User: The target is a putative HNHc nuclease from Fusobacterium mortiferum.
Target sequence: MERITEKQRRYIFVLVRNYADLTKYTPEEAREILTIIYCHQNSVPSFSLSDCSQERASDFIEFILKYTEEWGK
Starting binder, an antibody Fv with each chain numbered sequentially, VH then VL: VH: EVQLVESGGGLVQPGGSLKLSCAASGFTFSYVDIHWVRQASGKGLEWVGRIRGKVPGYATAYAASMRGRLTISRDDSKNTAFLQMNSLKSDDTAMYYCVIEDGLSALQWGQGTLVTVSS VL: DIVMTQSPLSLSVTPGEPASISCRSSQSLLPSNGKNSLEWYLQKPGQSPQPLIYLASKRASGVPDRFSGSGSGTDFTLKIIRVEAEDAGTYYCMQNRQSPLTFGQGTRLEIK

Co-folded model of the target and the binder:
């Protein structure tokens, strides 16, 4: 199973920072909240951005884009 | 989708206490901020306080005019927030709204519960 | 506290004509991220406030496209292209830049 790429990780942190700015959360709080909601909505176990599959990372990216209404921008 | 129902309003004498409830639905309740806003008849809107969600540690804040008389709490297992009001005065008579902030869209308001403080 | 000042406080409009409401904040609502924390609400008689605009310019779910918000920093405007009878009520701006949340005084819109 291929692991998360540096490009995916960087993009996730950009999306997380955008969410943090919208919500007045710290970036770490924003990442935690987004991860919790994603895992619940998709019935998946907790995961780390430092050690997850490319498939998981890609799905998380799409979740954040949809959740924050940034899809297609 | 969030649906909000306030309850617990009613008639109370000056100096009395009242606990309002705000029941919501949905998994994300634990991760949203809950505000209480009031409006006296024919008047504008006044924020009274809020409690943050689980991740920021349930931090509370209160309007200066209400400080010392309010306690905002929540029970995430029941998707419910509470506003405990003590030492009520006649000028606390107002419609009290529960307001949810998820940070992604406009704040979502309940229908309100009326508190009347009168002899 | 950030003071929100609306003008006008009352407005009477013929159906089909435009309306414009101004809101000014005592401090900038533009954080370093470029997103103005300004919302607009309509409160119809006997109802709770209903959201119209958030982040200064984004329409809330279900809000007709005749409503638009604009402005940045300290000066904000709500516009209604063609007012309809159902638009009657009191309009509030609100800042969510910082606690306490604060509201404008309200603008009462009447339909002639």
């Amino acid at each position: 199973m291929e692991r998360i790429t540096e490009k995916q990780r960087r993009y996730i942190f950009v999306l997380v920072r955008n969410y943090a700015d919208l919500t007045k959360y710290t970036p770490e709080e924003a990442r935690e909240i987004l991860t919790i909601i994603y895992c619940h909505q998709n019935s998946v176990p907790s995961f780390s951005l430092s050690d997850c599959s490319q498939e998981r990372a890609s799905d998380f990216i799409e979740f954040i884009l949809k959740y924050t209404e940034e899809w297609g921008k | 989708e969030v649906q909000l129902v306030e309850s617990g309003g009613g008639l109370v004498q000056p100096g009395g206490s009242l606990k309002l409830s705000c029941a919501a639905s949905g998994f994300t309740f634990s991760y949203v901020d809950i505000h209480w806003v009031r409006q006296a008849s024919g008047k504008g809107l006044e924020w009274v306080g809020r409690i943050r969600g689980k991740v920021p540690g349930y931090a509370t804040a209160y309007a200066a005019s209400m400080r010392g008389r309010l306690t905002i709490s929540r029970d995430d297992s029941k998707n419910t927030a509470f506003l405990q009001m003590n030492s009520l005065k006649s000028d606390d008579t107002a419609m009290y709204y529960c307001v949810i902030e998820d940070g992604l869209s406009a704040l979502q308001w309940g229908q309100g519960t009326l508190v009347t403080v009168s002899s | 506290d950030i003071v929100m000042t609306q003008s006008p406080l009352s407005l009477s409009v013929t159906p089909g004509e435009p309306a414009s409401i101004s809101c000014r904040s005592s401090q900038s609502l533009l954080p370093s991220n470029g997103k103005n924390s300004l919302e607009w609400y309509l409160q119809k008689p006997g109802q709770s406030p209903q959201p119209l605009i958030y982040l200064a310019s984004k329409r809330a779910s279900g809000v007709p496209d005749r409503f638009s918000g604009s402005g940045s920093g300290t000066d904000f405007t709500l516009k209604i292209i063609r007012v309809e009878a159902e638009d009657a009520g009191t309009y509030y701006c609100m800042q969510n830049r910082q606690s306490p949340l604060t509201f404008g005084q309200g603008t009462r819109l009447e339909i002639k």
All structures and outcomes discussed here are computed from models of the interface; none has been measured in an experiment. Were the binder to carry VH R52->L+G103->P, how would it fare against the target relative to the starting design?

Expert: Likely much worse than the starting design, which stays the running best. In that design, R52 in CDR-H2 packs against the target's Y25, while G103 in CDR-H3 only grazes L22 and T23. The model finds no reliable placement for the mutant, so neither new side chain has contacts that can be trusted. Leucine removes arginine's charge and proline stiffens the loop, but the prediction cannot say which replacement matters more.

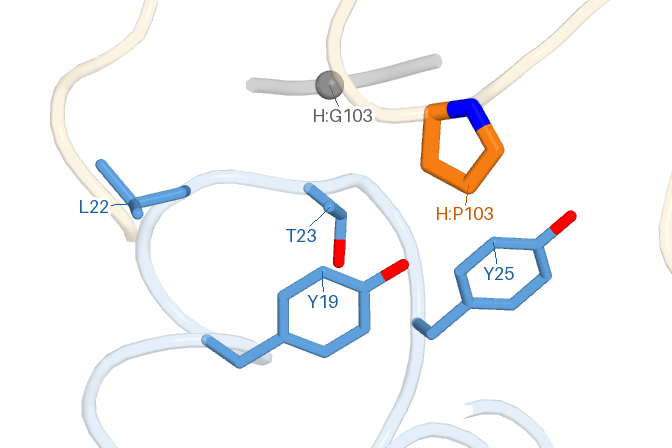
Close-up of VH G103->P near target residues Y19, L22, T23 and Y25, with the old side chain in gray, the new one in orange and the target in blue. Throughout, dashed lines are the polar contacts of just the one model drawn; the description keeps to bonds found in a majority of the models.

User: Does VH E101->W+L104->F bring about stronger binding than that of the running best?

Expert: No, binding is predicted to weaken greatly, and the running best is unchanged. Both residues sit in CDR-H3. E101 forms a salt bridge with the target's K24, and L104 packs among Y19, L22, Y67 and T68. The mutant has no dependable pose. A plausible reason is that tryptophan carries no negative charge to pair with K24, though the larger ring at 104 may also contribute.

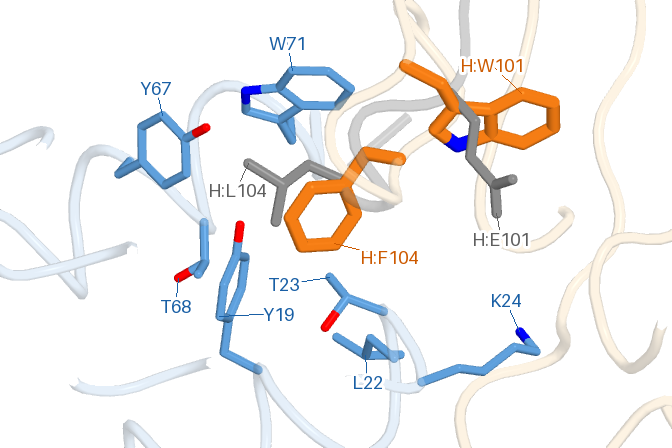
Close-up of VH E101->W and L104->F, with target residues Y19, L22, T23, K24, Y67, T68 and W71.

User: How would VH E101->Y alone change the interaction with the target?

Expert: It would weaken it, according to the prediction, so the running best stays. Here E101 is the only position changed, and its salt bridge with the target's K24 is what is at stake. The model again cannot settle the mutant on the target. Tyrosine is polar but uncharged at neutral pH, so it probably cannot replace glutamate as a partner for a lysine.

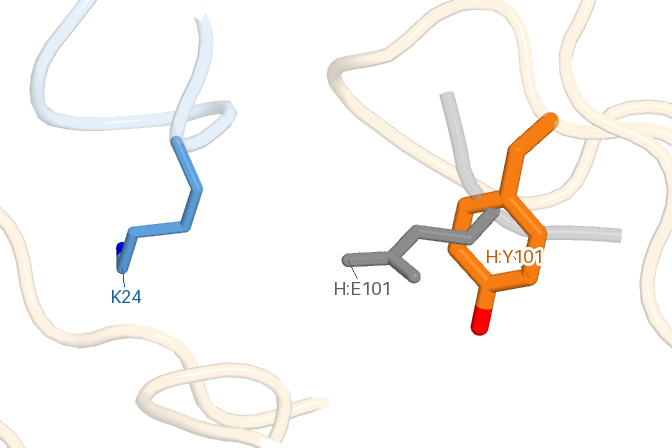
Close-up of VH E101->Y facing target residue K24.

User: Report the expected binding outcome of VH F27->L+R52->H relative to the running best.

Expert: Likely impaired, and severely; the mutant is set aside. F27 in CDR-H1 packs on the target's helical residues I36, I37 and H40, while R52 in CDR-H2 rests on Y25. Neither replacement can be given trustworthy contacts. Leucine stays apolar but loses the aromatic ring, and histidine is smaller than arginine. Which of these changes does the harm remains open.

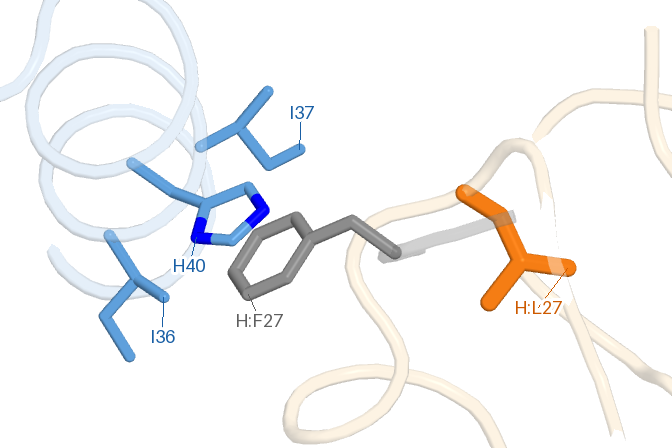
Close-up of VH F27->L near target residues I36, I37 and H40.

User: Label the VH T28->I+Y31->I mutant as gain, loss or neutral with respect to binding.

Expert: Gain, and a large one by prediction; this mutant becomes the running best. Both positions are in CDR-H1. T28 touches only I37 on the target, whereas I28 packs on I36, I37 and H40. Y31 packs on I36, whereas I31 reaches I33, I36 and I37 and keeps its backbone hydrogen bond to Y25. F27 gives up its own packing on that helix, and the backbone of L104 gains a hydrogen bond to W71. The likely reason is that two apolar side chains suit an isoleucine-rich helix, though the pair's gain cannot be divided between them.

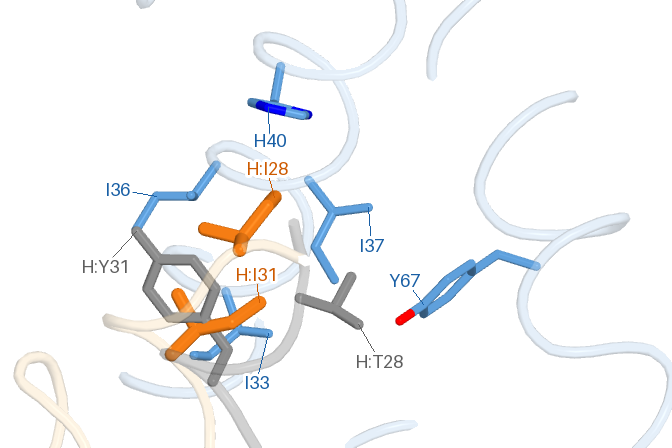
Close-up of VH T28->I and Y31->I, with target residues I33, I36, I37, H40 and Y67.

User: Starting from that new running best, could VH P56->K cost the binder some of its grip on the target?

Expert: Yes, the grip is predicted to loosen, and the replacement is not kept. P56 in CDR-H2 packs on the target's Y25. K56 keeps that contact and adds a salt bridge with E29, which looks favorable on its own. Elsewhere, however, E101 loses its salt bridge with K24, and L104 loses its packing on Y67 and its backbone hydrogen bond to W71. The new charge pair probably does not repay those losses.

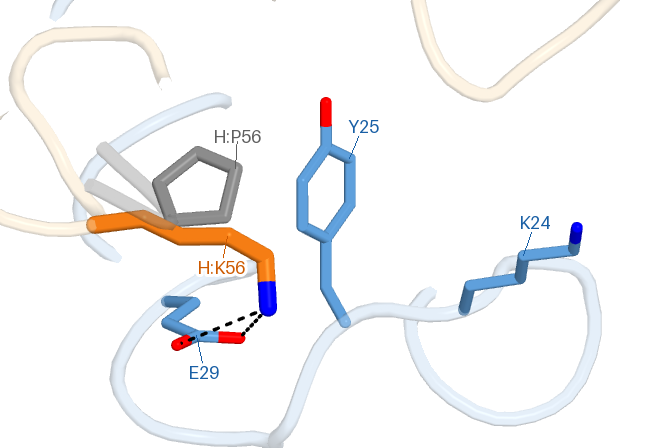
Close-up of VH P56->K, with target residues K24, Y25 and E29.

User: Were the binder to carry VH I28->T+S105->T, how would it fare relative to the running best?

Expert: Likely far worse, so the running best stands. I28 packs on the target's I36, I37 and H40; T28 only grazes H40. In CDR-H3, S105 has a slight contact with W71 that T105 does not hold. VL N33 also loses its hydrogen bond to the backbone of D21, while VL K35 gains packing on W71. The smaller, more polar threonine at 28 probably suits the helix less well, but this mutant alone does not separate the two replacements.

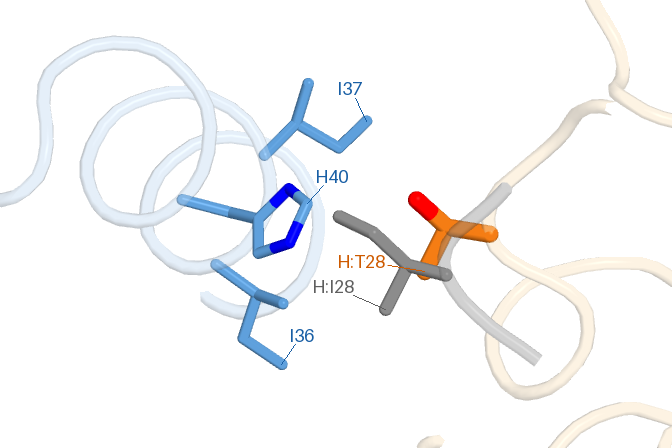
Close-up of VH I28->T, with target residues I36, I37 and H40.

User: Does VH I31->N+G103->P bring about stronger binding than that of the running best?

Expert: No; predicted binding about matches the running best, which is retained. N31 keeps the backbone hydrogen bond to the target's Y25 and the packing on I33, but loses I36 and I37. P103 packs on T23 and Y25, where G103 had only light contacts. The backbone hydrogen bond from L104 to W71 disappears. Gains at 103 may offset losses at 31, but the pair does not reveal either effect alone.

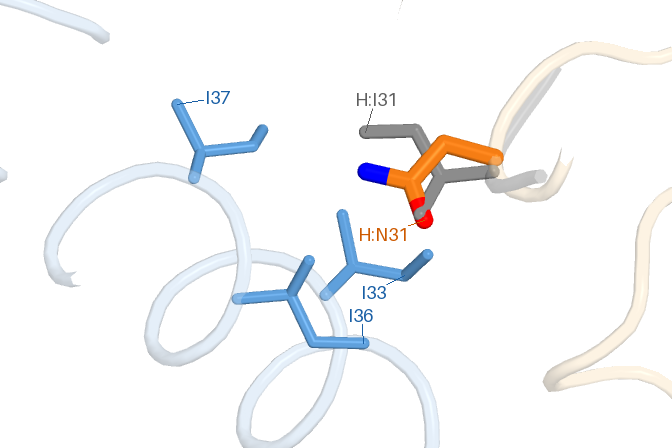
Close-up of VH I31->N, with target residues I33, I36 and I37.

User: How would VH I28->F+G103->Y change the interaction with the target?

Expert: It would weaken it, the model predicts, so neither replacement is carried forward. The contacts do not readily explain this. F28 still packs on the target's I36, I37 and H40, and Y103 gains packing on T23, K24 and Y25. The one listed loss is I31's packing on I36. More contact, evidently, need not mean a better predicted interface.

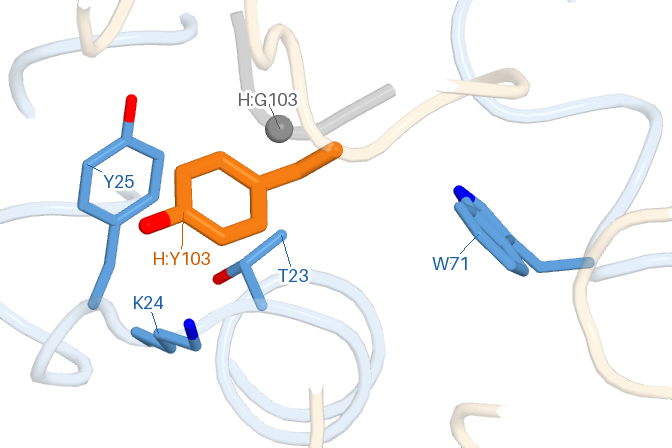
Close-up of VH G103->Y, with target residues T23, K24, Y25 and W71.

User: Report the expected binding outcome of VH R52->A+P56->L relative to the running best.

Expert: Likely impaired by a wide margin; the running best does not change. R52 lies lightly against the target's K24 and Y25, and A52 has no stable contact. L56 keeps the packing on Y25 and adds E29. Two backbone hydrogen bonds vanish: I31 to Y25 and L104 to W71. Alanine is probably too small to fill arginine's place, but the share owed to leucine is unknown.

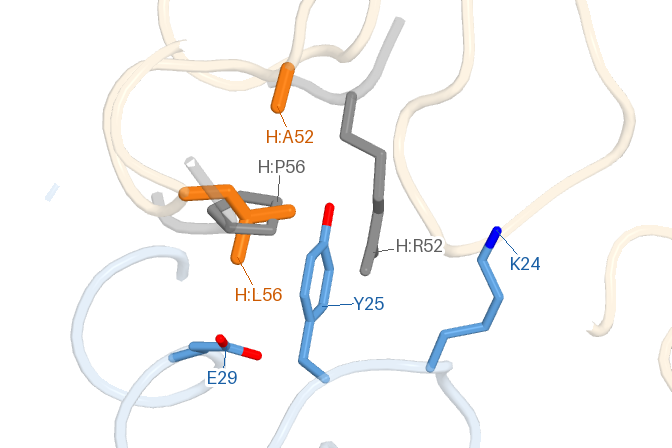
Close-up of VH R52->A and P56->L, with target residues K24, Y25 and E29.

User: Label the VH S105->T mutant as gain, loss or neutral with respect to binding.

Expert: Neutral, by prediction, and the running best is kept. S105 has only a slight contact with the target's W71, and T105 has no steady one. Both side chains are small and carry a hydroxyl, so little is likely to change. This also casts light on the earlier I28->T+S105->T mutant: its large predicted loss probably comes mainly from position 28.

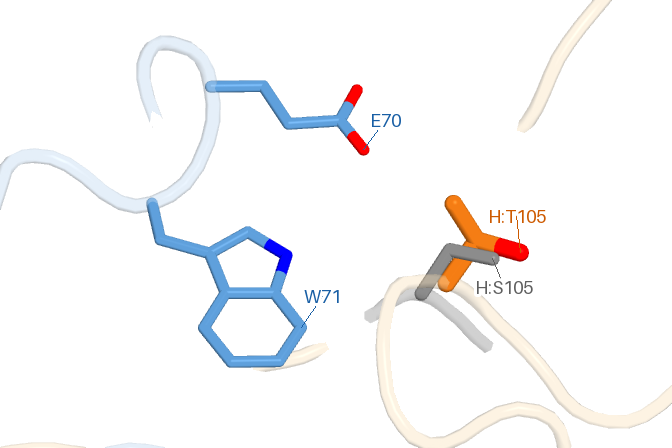
Close-up of VH S105->T, with target residues E70 and W71.

User: Could VH L104->V + VL N33->M cost the binder some of its grip on the target?

Expert: Yes, the grip is expected to loosen, so the running best remains. V104 still packs on the target's Y19, Y67 and W71 and adds T68, but loses the backbone hydrogen bond to W71. In CDR-L1, N33 gives up a side-chain hydrogen bond to the backbone of D21, while M33 packs on N18, D21 and L22. VH R52 and the backbone of VL S32 gain hydrogen bonds to T23 and D21. Apolar packing by methionine may not replace the polar contact of asparagine, though the valine could also be to blame.

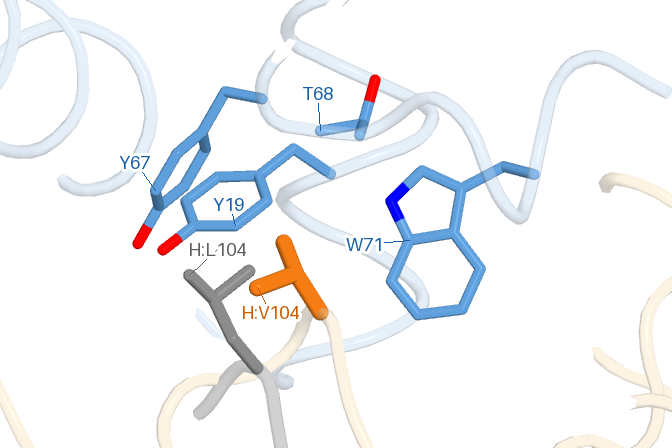
Close-up of VH L104->V, with target residues Y19, Y67, T68 and W71.

User: Were the binder to carry VH G103->Q, how would it fare relative to the running best?

Expert: Likely better, and it becomes the new running best. G103 has no side chain to offer and only grazes the target's L22, T23 and W71. Q103 packs on T23, K24, Y25 and W71, and its side chain hydrogen-bonds to the backbone of K24. VL K35 also gains packing on W71. As the only replacement, glutamine can take the credit, probably because it is both long enough and polar enough for this loop.

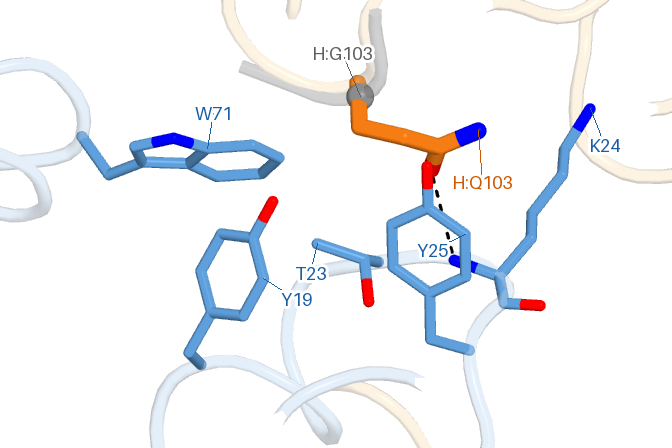
Close-up of VH G103->Q, with target residues Y19, T23, K24, Y25 and W71.

User: Does VH I28->S+I31->L bring about stronger binding than that of this running best?

Expert: No, binding is predicted to weaken, and the mutant is dropped. I28 packs on the target's I37 and H40, while S28 has no steady contact. L31 keeps everything I31 had: the backbone hydrogen bond to Y25 and the packing on I33, I36 and I37. F27 and P56 gain packing on H40 and E29, but VL K35 loses W71. The small, polar serine is the likelier cause, though the two replacements are not separated.

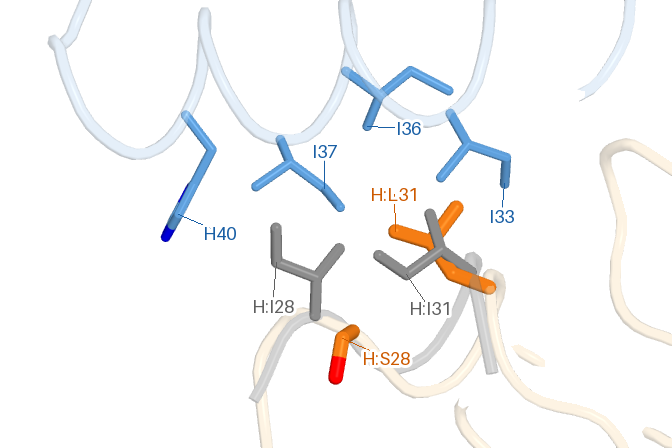
Close-up of VH I28->S and I31->L, with target residues I33, I36, I37 and H40.

User: How would VL K35->L+S99->L change the interaction with the target?

Expert: It would strengthen it, by prediction, and the pair joins the running best. In CDR-L1, K35 packs on the target's L22 and W71 and hydrogen-bonds to the backbone of L22. L35 loses that bond but keeps the packing. In CDR-L3, position 99 has no steady contact before or after. VH P56 gains E29 and VH L104 gains L22, while VL N33 loses its packing on D21. An apolar side chain probably suits L22 and W71 better than a charged one, although S99->L has not been tested alone.

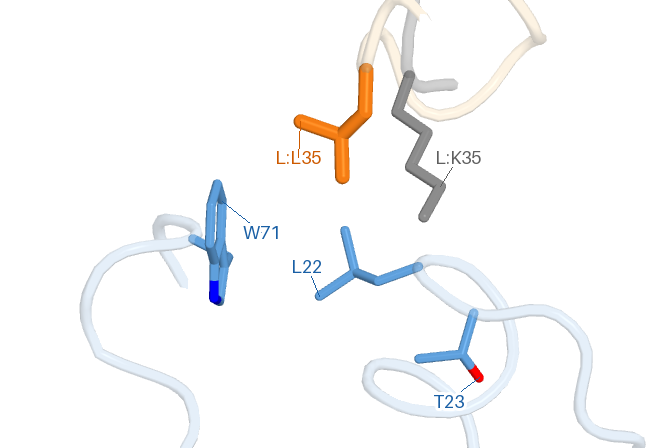
Close-up of VL K35->L, with target residues L22, T23 and W71.

User: Report the expected binding outcome of VH E101->L relative to the running best.

Expert: Likely impaired, and by a large margin, so the replacement is rejected. E101 forms a salt bridge with the target's K24; L101 has no steady contact. R52 also loses its hydrogen bond to the backbone of K24, and Q103 its packing on T23, while L104 gains Y67. Leucine has no charge to offer K24, which is probably the main cost.

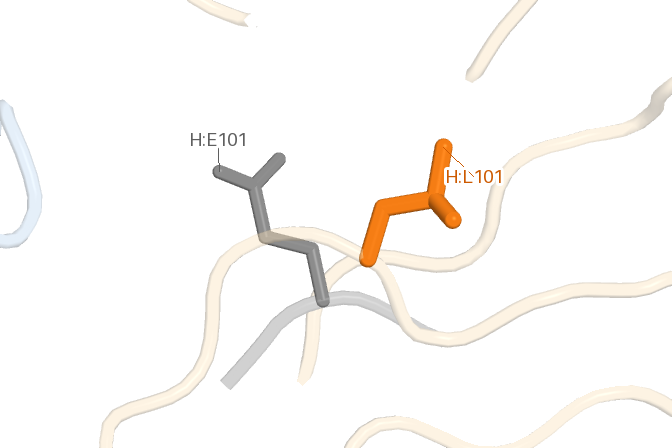
Close-up of VH E101->L, with the old binder laid onto the new pose and no target residue close enough to be drawn.

User: Which design is the overall best, and what does it carry?

Expert: It is the one with VH T28->I+Y31->I+G103->Q and VL K35->L+S99->L, predicted to bind far better than the starting design.
Final sequences, VH then VL: VH: EVQLVESGGGLVQPGGSLKLSCAASGFIFSIVDIHWVRQASGKGLEWVGRIRGKVPGYATAYAASMRGRLTISRDDSKNTAFLQMNSLKSDDTAMYYCVIEDQLSALQWGQGTLVTVSS VL: DIVMTQSPLSLSVTPGEPASISCRSSQSLLPSNGLNSLEWYLQKPGQSPQPLIYLASKRASGVPDRFSGSGSGTDFTLKIIRVEAEDAGTYYCMQNRQLPLTFGQGTRLEIK

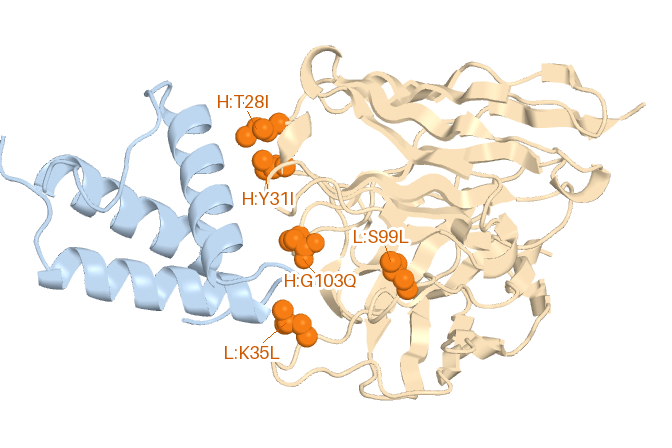
The whole final complex, with the target in pale blue, the binder in pale orange and the side chains that differ from the start as orange spheres.

User: What, then, does this target want from a binder?

Expert: The predictions favor three kinds of contact. Against the helix bearing I33, I36, I37 and H40, CDR-H1 should be apolar. Isoleucine at VH 28 is the best choice seen; threonine and serine there accompany losses, and phenylalanine is unproven because it came with another replacement. VH 31 appears more tolerant, since its hydrogen bond to Y25 comes from the backbone.

Around K24, VH 101 should stay acidic: tyrosine and leucine each lose alone. VH 103 favors glutamine, which is long and polar. Keeping R52 and P56 in VH is prudent. Every mutant replacing R52 does worse, though always in company, and lysine at 56 loses alone despite its salt bridge with E29.

Near L22 and W71, leucine suits VH 104 and probably VL 35. Asparagine at VL 33 is worth keeping for its hydrogen bond to the backbone of D21, with some doubt, as methionine was tried only alongside another change. VH V55, VL N96 and VL K58 also contact the target, at E29, E32 and I33, at K24, and at E70 and W71 respectively, but no replacement tests them.

Above all, avoid removing the negative charge opposite K24, putting small polar side chains against the isoleucine helix, or judging a replacement by its own new contacts while ignoring what is lost elsewhere.